# Workshop: Designing a Two-Helix Binder for TnpV

The target is TnpV protein from Eubacteriales; the sequence below may be one domain of it. The binder is a 72-residue minibinder.

Target sequence: MTNELPDEIMENGIHYTLVGDYYFPTCMLADRSPNGKWASLYERYLQEKHPNEYVRLIWADELSALLEAVQRECEERVEVLVREMAEAEGVNEALKENRQMEWVRRMEMICGRVEEVVREEIIG

Starting binder sequence: NFEDLSEEEIEEAIKRAIKIAKVLEKMMKEIDKLEEETGDPNDPKVKRAKKRLIKLAKENKDHFKIAAEYNQ

The two are predicted to dock like this:
């Protein structure tokens, strides 16, 4: 059996990634690369707001490790917050099975709120 | 990645890292002074100095990495 669904789609300006038989907003998916969006965001933040710290991290050869830790911690934080908010708001598997478009809309809003929370936690 | 470097190349990288670290330290002090004098971190002179600081550090990233690995 060949899966004929595209791996990524865009709907109303939101990127979605196919995982198994279901599309998820791309923001919900873990990004484990050293060049992930949270690492990139934090690196830009350091360069713009804390250039001396940024340079000292390069100087000590500690920048890569710090950015990898930030990326991992943010991915874990996103996963926890999405799960918690989805449970609190009744955005669960039953809703996904019975009212898929409503599930997608609510998850999109949850992901947006989680992203703002996590961003505030690291660059405030 | 640095395992193929000759002893001479390692010594040159360490010397370069030390020299550049001293330059970076002086540039940081100059930036602190400029921010104090202008009272404005967005002053064009301050912004240019910060950009030069970051650029120099990035250009020498490999030298610092080698120095950290081989400077026992």
């Amino acid at each position: 059996m060949t899966n004929e669904l595209p791996d990524e789609i865009m709907e109303n300006g939101i990127h979605y990634t196919l995982v198994g038989d279901y599309y998820f907003p791309t923001c919900m998916l873990a990004d484990r690369s050293p060049n992930g969006k949270w690492a990139s965001l934090y690196e830009r933040y350091l360069q713009e707001k804390h250039p001396n710290e940024y340079v000292r991290l390069i100087w000590a050869d500690e920048l890569s490790a710090l950015l990898e830790a930030v990326q991992r911690e943010c991915e874990e934080r996103v996963e926890v917050l999405v799960r918690e908010m989805a449970e609190a708001e009744g955005v669960n598997e039953a809703l996904k099975e019975n009212r898929q478009m409503e599930w997608v809309r609510r998850m999109e809003m949850i992901c947006g709120r989680v992203e703002e929370v996590v961003r505030e936690e690291i660059i405030g | 990645n640095f395992e193929d470097l000759s002893e001479e190349e390692i010594e040159e990288a360490i010397k370069r890292a030390i020299k550049i670290a001293k330059v970076l330290e002086k540039m940081m002090k100059e930036i602190d002074k400029l921010e104090e004098e202008t009272g404005d971190p967005n002053d064009p002179k301050v912004k240019r100095a910060k950009k030069r600081l970051i650029k120099l550090a990035k250009e020498n990233k490999d030298h610092f990495k080698i120095a950290a690995e081989y400077n026992q």

The site is a mostly helical stretch of the target, running from Glu43 to Ala60 and ending in a loop at Asp61. It mixes greasy and aromatic residues (Pro51, Tyr54, Val55, Ile58, Trp59) with polar ones (Gln47, Asn52, Arg56). Two binder helices cover it. From helix 1, Ala21, Leu24, Glu25 and Met28 face the target, with Trp59 as their most frequent partner. From helix 2, Lys50, Leu53, Ile54, Ala57, Lys58, Lys61, Phe64, Lys65 and Ala68 run along the site from Pro51 to Asp61.

Both the structures and the outcomes below are computed, not measured, so real binding could turn out differently. Each variant is compared with the parent sequence, meaning the best design so far.

## 1. L24I + F64R

Q: In the parent, binder Leu24 rests on target Val55, and binder Phe64 covers target Ile58 and Trp59. What happens when Leu24 becomes its branched isomer and Phe64 becomes a long, charged arginine?

A: Predicted affinity is lower, and the parent sequence stays as it was. The model no longer places the binder reliably, so no new contacts can be read. A likely reason is that a charged Arg64 suits the greasy Ile58 and Trp59 surface poorly, though L24I could also contribute.

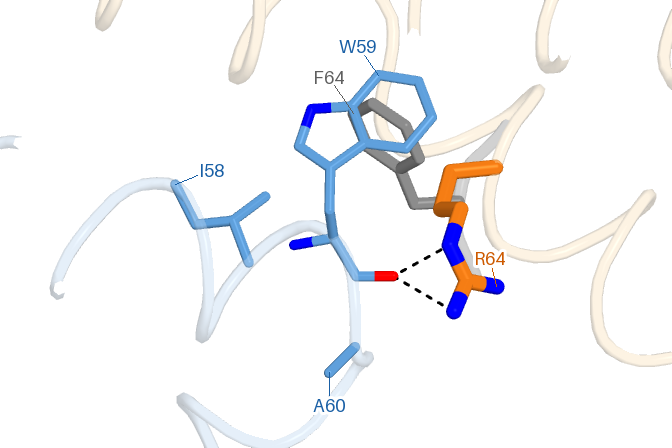
Close-up of F64R, with the old side chain in gray, the new one in orange and target residues Ile58, Trp59 and Ala60 in blue. Here and below, any dashes link polar atoms that lie close in one sampled model; some don't hold up in repeat predictions, and the text doesn't count them.

## 2. A21K + A68V

Q: Binder Ala21 sits against target Trp59, and binder Ala68, near the far end of helix 2, sits against target Asp61. Both are small. What do a lysine at 21 and a valine at 68 do?

A: The calculation shows a large predicted gain, and this variant becomes the parent sequence. Lys21 still lies on Trp59, while Val68 keeps Asp61 and adds Ala60. The larger side chains probably cover more of the target, but the pair cannot be split into separate credits.

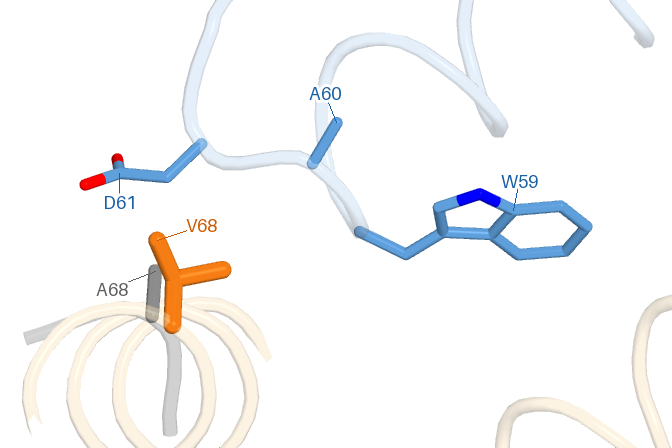
Close-up of A68V, with target residues Trp59, Ala60 and Asp61.

## 3. M28S + F64Y

Q: Binder Met28 reaches four target residues: Asn52, Val55, Arg56 and Trp59. Phe64 still covers Ile58 and Trp59. How does the design respond to a short, polar serine at 28 and an added hydroxyl at 64?

A: Predicted binding is greatly reduced, and the parent is kept. The binder's placement becomes uncertain. Serine is probably too small and polar to replace methionine's broad contact, but the share owed to F64Y is unknown.

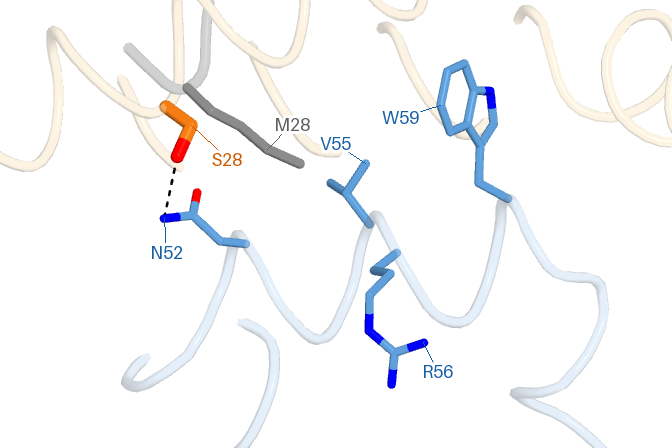
Close-up of M28S, with target residues Asn52, Val55, Arg56 and Trp59.

## 4. A57G + V68A

Q: Binder Ala57 nestles against target Val55 and Ile58, and Val68 touches Ala60 and Asp61. What if both side chains are trimmed, with position 68 returning to its original alanine?

A: This variant is disfavored by the calculation, so Val68 and Ala57 remain in the parent. Gly57 only grazes Ile58, and Ala68 keeps Asp61 but loses Ala60. Binder Leu53 picks up Asn52, which does not make up the difference. Lost side-chain surface is the likely cause, from either position or both.

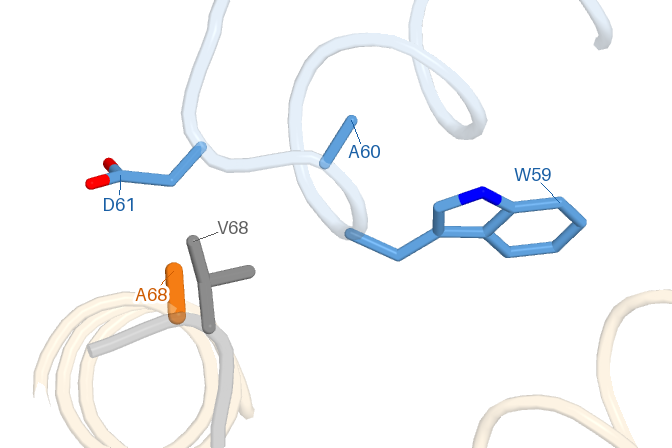
Close-up of V68A, with target residues Trp59, Ala60 and Asp61.

## 5. M28L + K65Y

Q: Met28 spans Asn52, Val55, Arg56 and Trp59, while binder Lys65 lies against the acidic target Asp61. Can leucine stand in for methionine while tyrosine stands in for lysine?

A: There is a large predicted loss, and the parent carries on unchanged. No trustworthy pose emerges. One plausible factor is that tyrosine lacks the positive charge that suits Asp61; the leucine swap may matter as well.

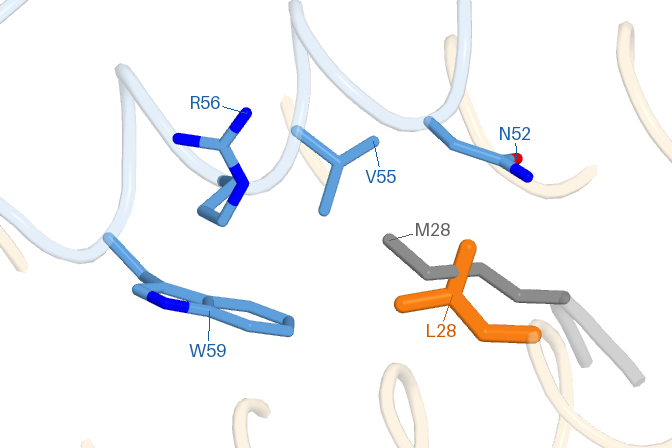
Close-up of M28L, with target residues Asn52, Val55, Arg56 and Trp59.

## 6. L24Q + F64M

Q: In the current parent, Leu24 touches both Val55 and Trp59, and Phe64 touches Ile58 and Trp59. What follows from a polar glutamine at 24 and a flexible methionine at 64?

A: Predicted affinity is much lower, and neither mutation is kept. Gln24 gains a hydrogen bond to Asn52 and stays on Trp59 but gives up Val55; Met64 keeps only Trp59. Elsewhere, Ile20 reaches Trp59, Lys50 bonds to the backbone of Glu48, and the backbone of Ala57 bonds to Trp59. Against that, Glu25 leaves Trp59, and Met28 leaves Val55 and Arg56. The new polar contacts apparently do not repay the lost greasy ones.

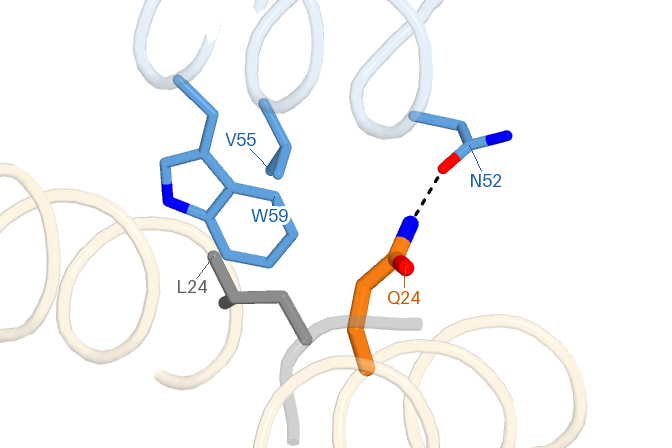
Close-up of L24Q, with target residues Asn52, Val55 and Trp59.

## 7. K50V + F64L

Q: Binder Lys50 lies along target Pro51, and Phe64 covers Ile58 and Trp59. How do two smaller greasy residues, valine and leucine, perform in their places?

A: Predicted binding is strongly reduced, leaving the parent in place. Val50 holds on to Pro51, but Leu64 makes only slight contact with Ile58 and Trp59, and Ile54 comes away from Pro51. Leucine lacks the aromatic ring of phenylalanine, which may explain the thinner contact at 64.

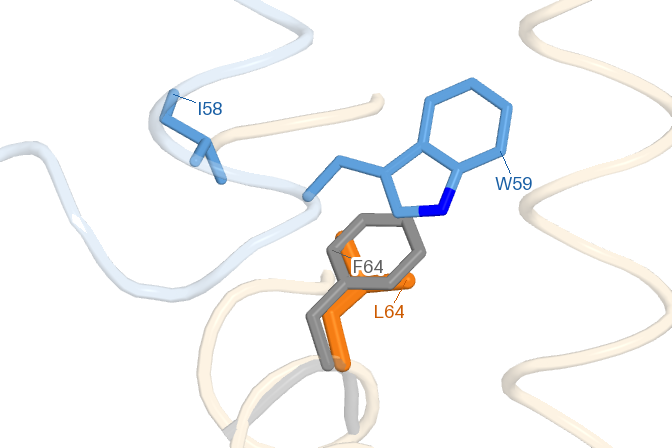
Close-up of F64L, with target residues Ile58 and Trp59.

## 8. I54N + F64G

Q: Binder Ile54 packs among target Gln47, Pro51 and Tyr54, and Phe64 sits on Ile58 and Trp59. What if the first turns polar and the second loses its side chain altogether?

A: The variant is heavily disfavored by the calculation, and the parent stands. Its pose cannot be trusted. Removing two greasy side chains at once probably strips away much of helix 2's hold, though the trial does not divide the blame.

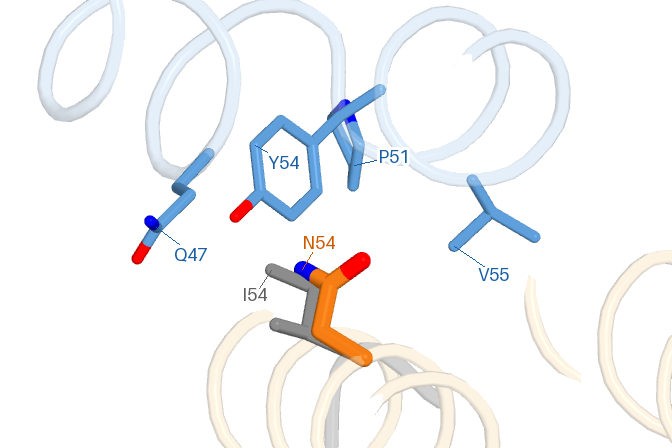
Close-up of I54N, with the variant laid onto the earlier design's pose and target residues Gln47, Pro51, Tyr54 and Val55.

## 9. D32M + K58P

Q: Binder Asp32, on helix 1, only grazes target Asn52. Binder Lys58, in helix 2, lies on target Tyr54. What do methionine at 32 and proline at 58 bring?

A: A large predicted loss, so both original residues stay. The model cannot settle on a placement. Proline commonly disrupts helices, and position 58 is within one, so that is the likelier culprit, though D32M is not cleared.

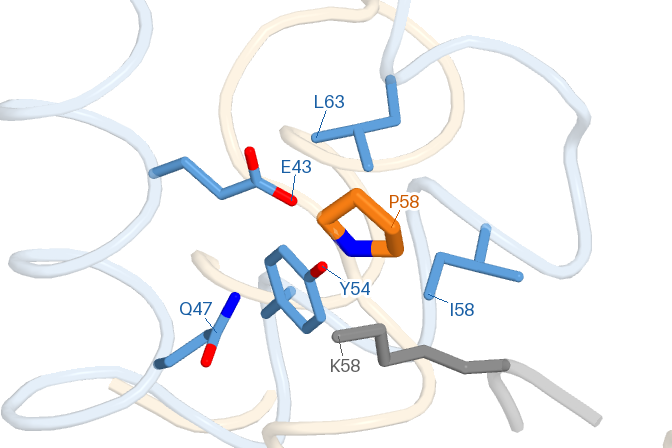
Close-up of K58P, with the variant laid onto the earlier design's pose and target residues Glu43, Gln47, Tyr54, Ile58 and Leu63.

## 10. D32Q + K61Y

Q: Asp32 again grazes Asn52, and binder Lys61 packs on target Ile58. What changes when the acid becomes a neutral amide and the lysine becomes an aromatic tyrosine?

A: Predicted affinity drops sharply, and the parent is retained. The whole pose shifts: Tyr61 now meets Trp59 instead of Ile58, and Gln32 lightly touches Gln47 and Glu48. Ile54 loses Pro51, and Lys58 loses Tyr54. The bulky ring at 61 may push the helix into a poorer fit.

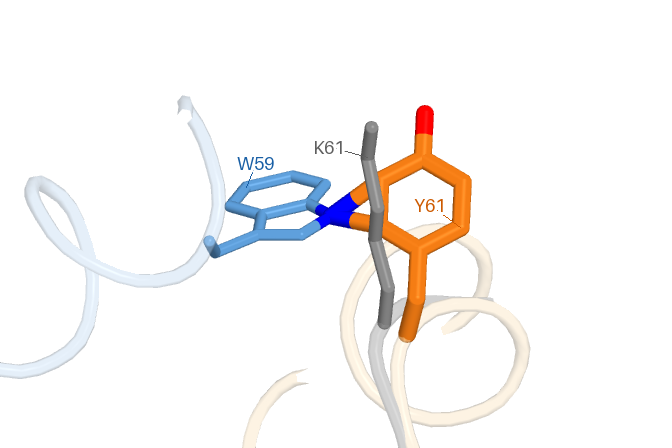
Close-up of K61Y, with the old binder laid onto the new pose and target residue Trp59.

## 11. I54K + A57V

Q: Ile54 contacts Gln47, Pro51 and Tyr54; Ala57 contacts Val55 and Ile58. What is the effect of a charge at 54 and extra bulk at 57?

A: Predicted binding is far weaker, and the parent does not change. No dependable pose results. A charged lysine probably fits less well than isoleucine beside Pro51 and Tyr54, while valine may crowd a spot filled by alanine.

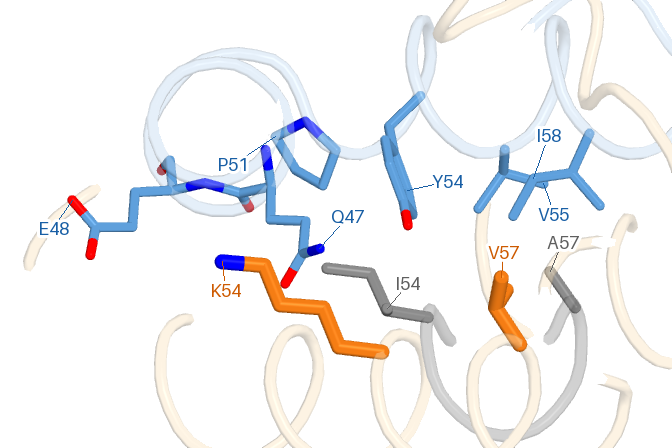
Close-up of I54K and A57V, with the variant laid onto the earlier design's pose and target residues Gln47, Glu48, Pro51, Tyr54, Val55 and Ile58.

## 12. L24A + M28L

Q: Leu24 touches Val55 and Trp59, and Met28 touches Asn52, Val55, Arg56 and Trp59. Does helix 1 tolerate a smaller residue at 24 together with leucine at 28?

A: The calculation gives a large predicted loss, and the parent remains. Again the placement is unreliable. Alanine offers much less greasy surface than leucine, a reasonable partial explanation, but M28L is tied up in the same result.

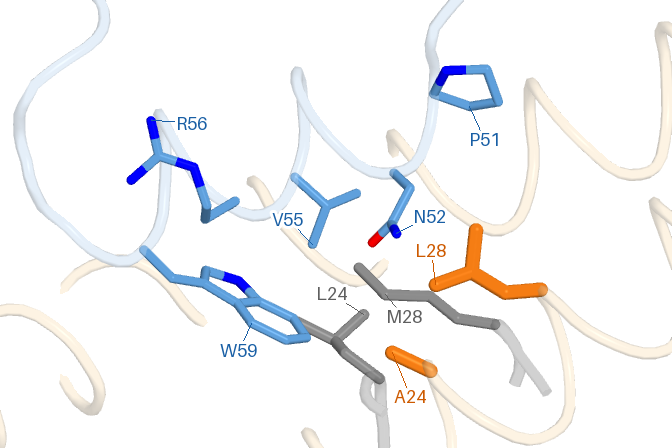
Close-up of M28L and L24A, with target residues Pro51, Asn52, Val55, Arg56 and Trp59.

## 13. L24V + K50A

Q: Leu24 meets Val55 and Trp59, and Lys50 meets Pro51. What if both are shortened, to valine and alanine?

A: The variant falls well below the parent in predicted affinity and is dropped. Val24 keeps Trp59 but not Val55, while Ala50 still touches Pro51. New hydrogen bonds join the Met28 backbone to Asn52, Asp32 to Asn52, and binder Asn42 to target Lys49. Meanwhile Leu53 and Ile54 lose Pro51, and Ala57 loses Ile58. Shorter side chains seem to cost more packing than the added bonds return.

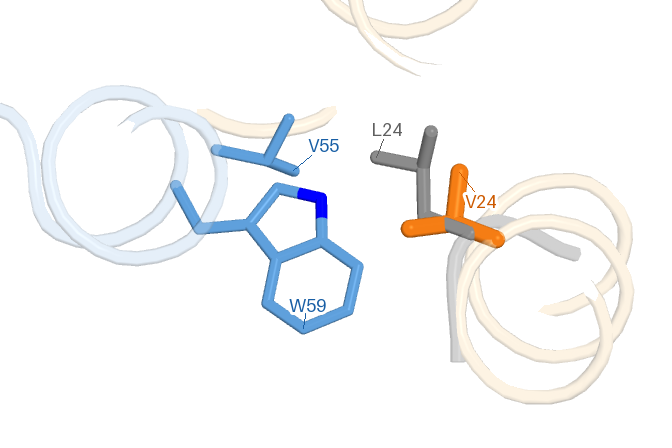
Close-up of L24V, with target residues Val55 and Trp59.

## 14. L24F + K58L

Q: Leu24 touches Val55 and Trp59, and Lys58 lies on Tyr54. What happens with a larger aromatic at 24 and a greasy residue at 58?

A: Predicted binding is much reduced, and the parent holds. Phe24 keeps both of its partners, but Leu58 trades Tyr54 for Ile58, and Glu25 loses Trp59. These modest changes do not fully explain so large a drop.

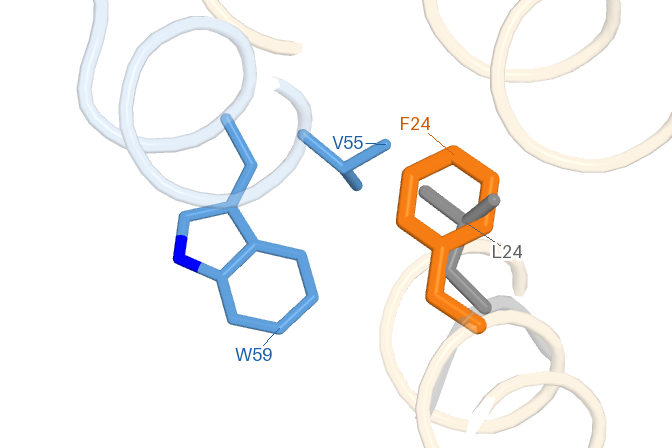
Close-up of L24F, with target residues Val55 and Trp59.

## 15. K21R + F64N

Q: Lys21 rests on Trp59, and Phe64 on Ile58 and Trp59. How does the design fare with another positive residue at 21 and a polar amide at 64?

A: It is strongly disfavored by the calculation, so the parent keeps Lys21 and Phe64. The pose is not dependable. K21R preserves the charge, whereas F64N removes a greasy ring, so the latter looks the likelier cause.

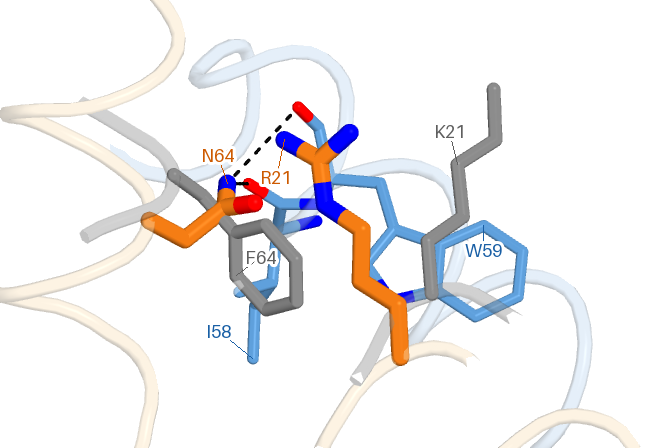
Close-up of F64N and K21R, with target residues Ile58 and Trp59.

## 16. I31A + K50R

Q: Binder Ile31 has no steady contact with the target, while Lys50 lies on Pro51. What do a smaller residue at 31 and a different positive one at 50 do?

A: Predicted binding is improved, and this variant becomes the parent sequence. Arg50 keeps Pro51 and adds a hydrogen bond to Asn52; Ala31 still has no steady contact. Asp32 also bonds to Asn52 and Lys58 to Gln47, though Leu53 loses Pro51. Arginine's extra hydrogen-bonding capacity is a sensible explanation, but any contribution from I31A is not separated out.

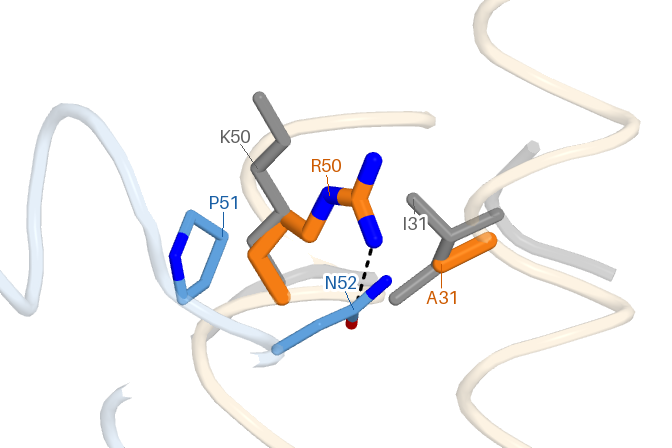
Close-up of K50R and I31A, with target residues Pro51 and Asn52.

## 17. K58F + F64I

Q: In the new parent, Lys58 hydrogen-bonds to Gln47 and lies on Tyr54, and Phe64 covers Ile58 and Trp59. What if an aromatic takes position 58 and a branched aliphatic takes 64?

A: A large predicted loss follows, and the parent is unchanged. The binder has no reliable placement. Phenylalanine's side chain cannot hydrogen-bond to Gln47 as lysine's does, which may contribute alongside the missing ring at 64.

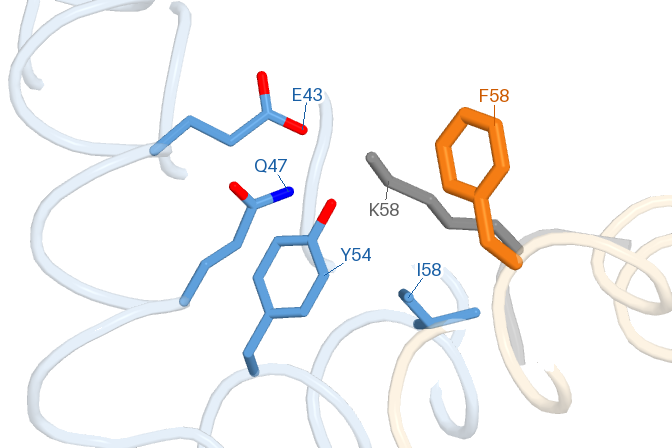
Close-up of K58F, with target residues Glu43, Gln47, Tyr54 and Ile58.

## The overall best

The best design is the variant from trial 16, which carries A21K, I31A, K50R and A68V relative to the start. Its predicted affinity is much higher than the starting design's, and its modelled interface is confident.

Final binder sequence: NFEDLSEEEIEEAIKRAIKIKKVLEKMMKEADKLEEETGDPNDPKVKRARKRLIKLAKENKDHFKIAVEYNQ

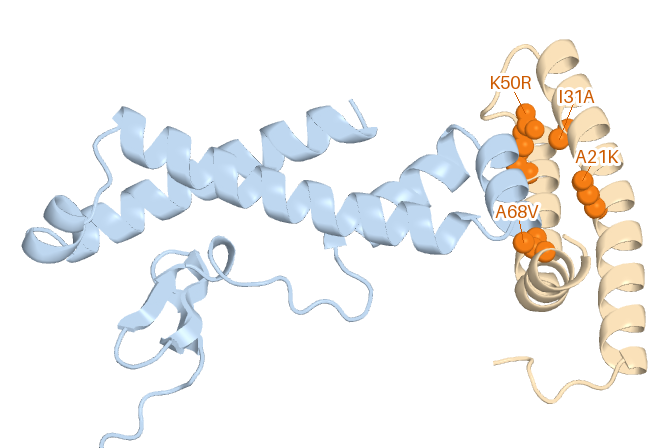
The whole final complex, with the target in pale blue, the binder in pale orange and the side chains that differ from the start as orange spheres.

## What this target wants from a binder

The predictions favor a greasy core flanked by well-placed polar and charged groups. Because every trial pairs two mutations, these lessons describe patterns, not isolated effects.

On helix 1, keep leucine at 24 and methionine at 28, facing Val55 and Trp59. Every replacement tried at either position sits in a losing variant, including similar greasy residues. Lysine at 21 belongs to a winning pair and lies on Trp59. Asp32 bonds to Asn52 in the final model, and both variants that replace it lose.

On helix 2, phenylalanine at 64 is the most frequently tested choice: charged, polar, aliphatic and even tyrosine replacements all appear in losing variants. Isoleucine at 54 and a small alanine at 57 also look best left alone. Valine at 68 is favored over alanine in two paired trials, once when gained and once when removed.

For the polar rim, arginine at 50 combines contact with Pro51 and a hydrogen bond to Asn52, while the variants with valine or alanine there lose. Lysine at 58 serves Gln47 and Tyr54, lysine at 61 packs on Ile58, and lysine at 65 forms a salt bridge with Asp61. Avoid proline at 58, and be wary of greasy or aromatic swaps at these three lysines. Above all, a new hydrogen bond is a poor bargain, by these predictions, when it comes with lost packing around Val55, Ile58 and Trp59.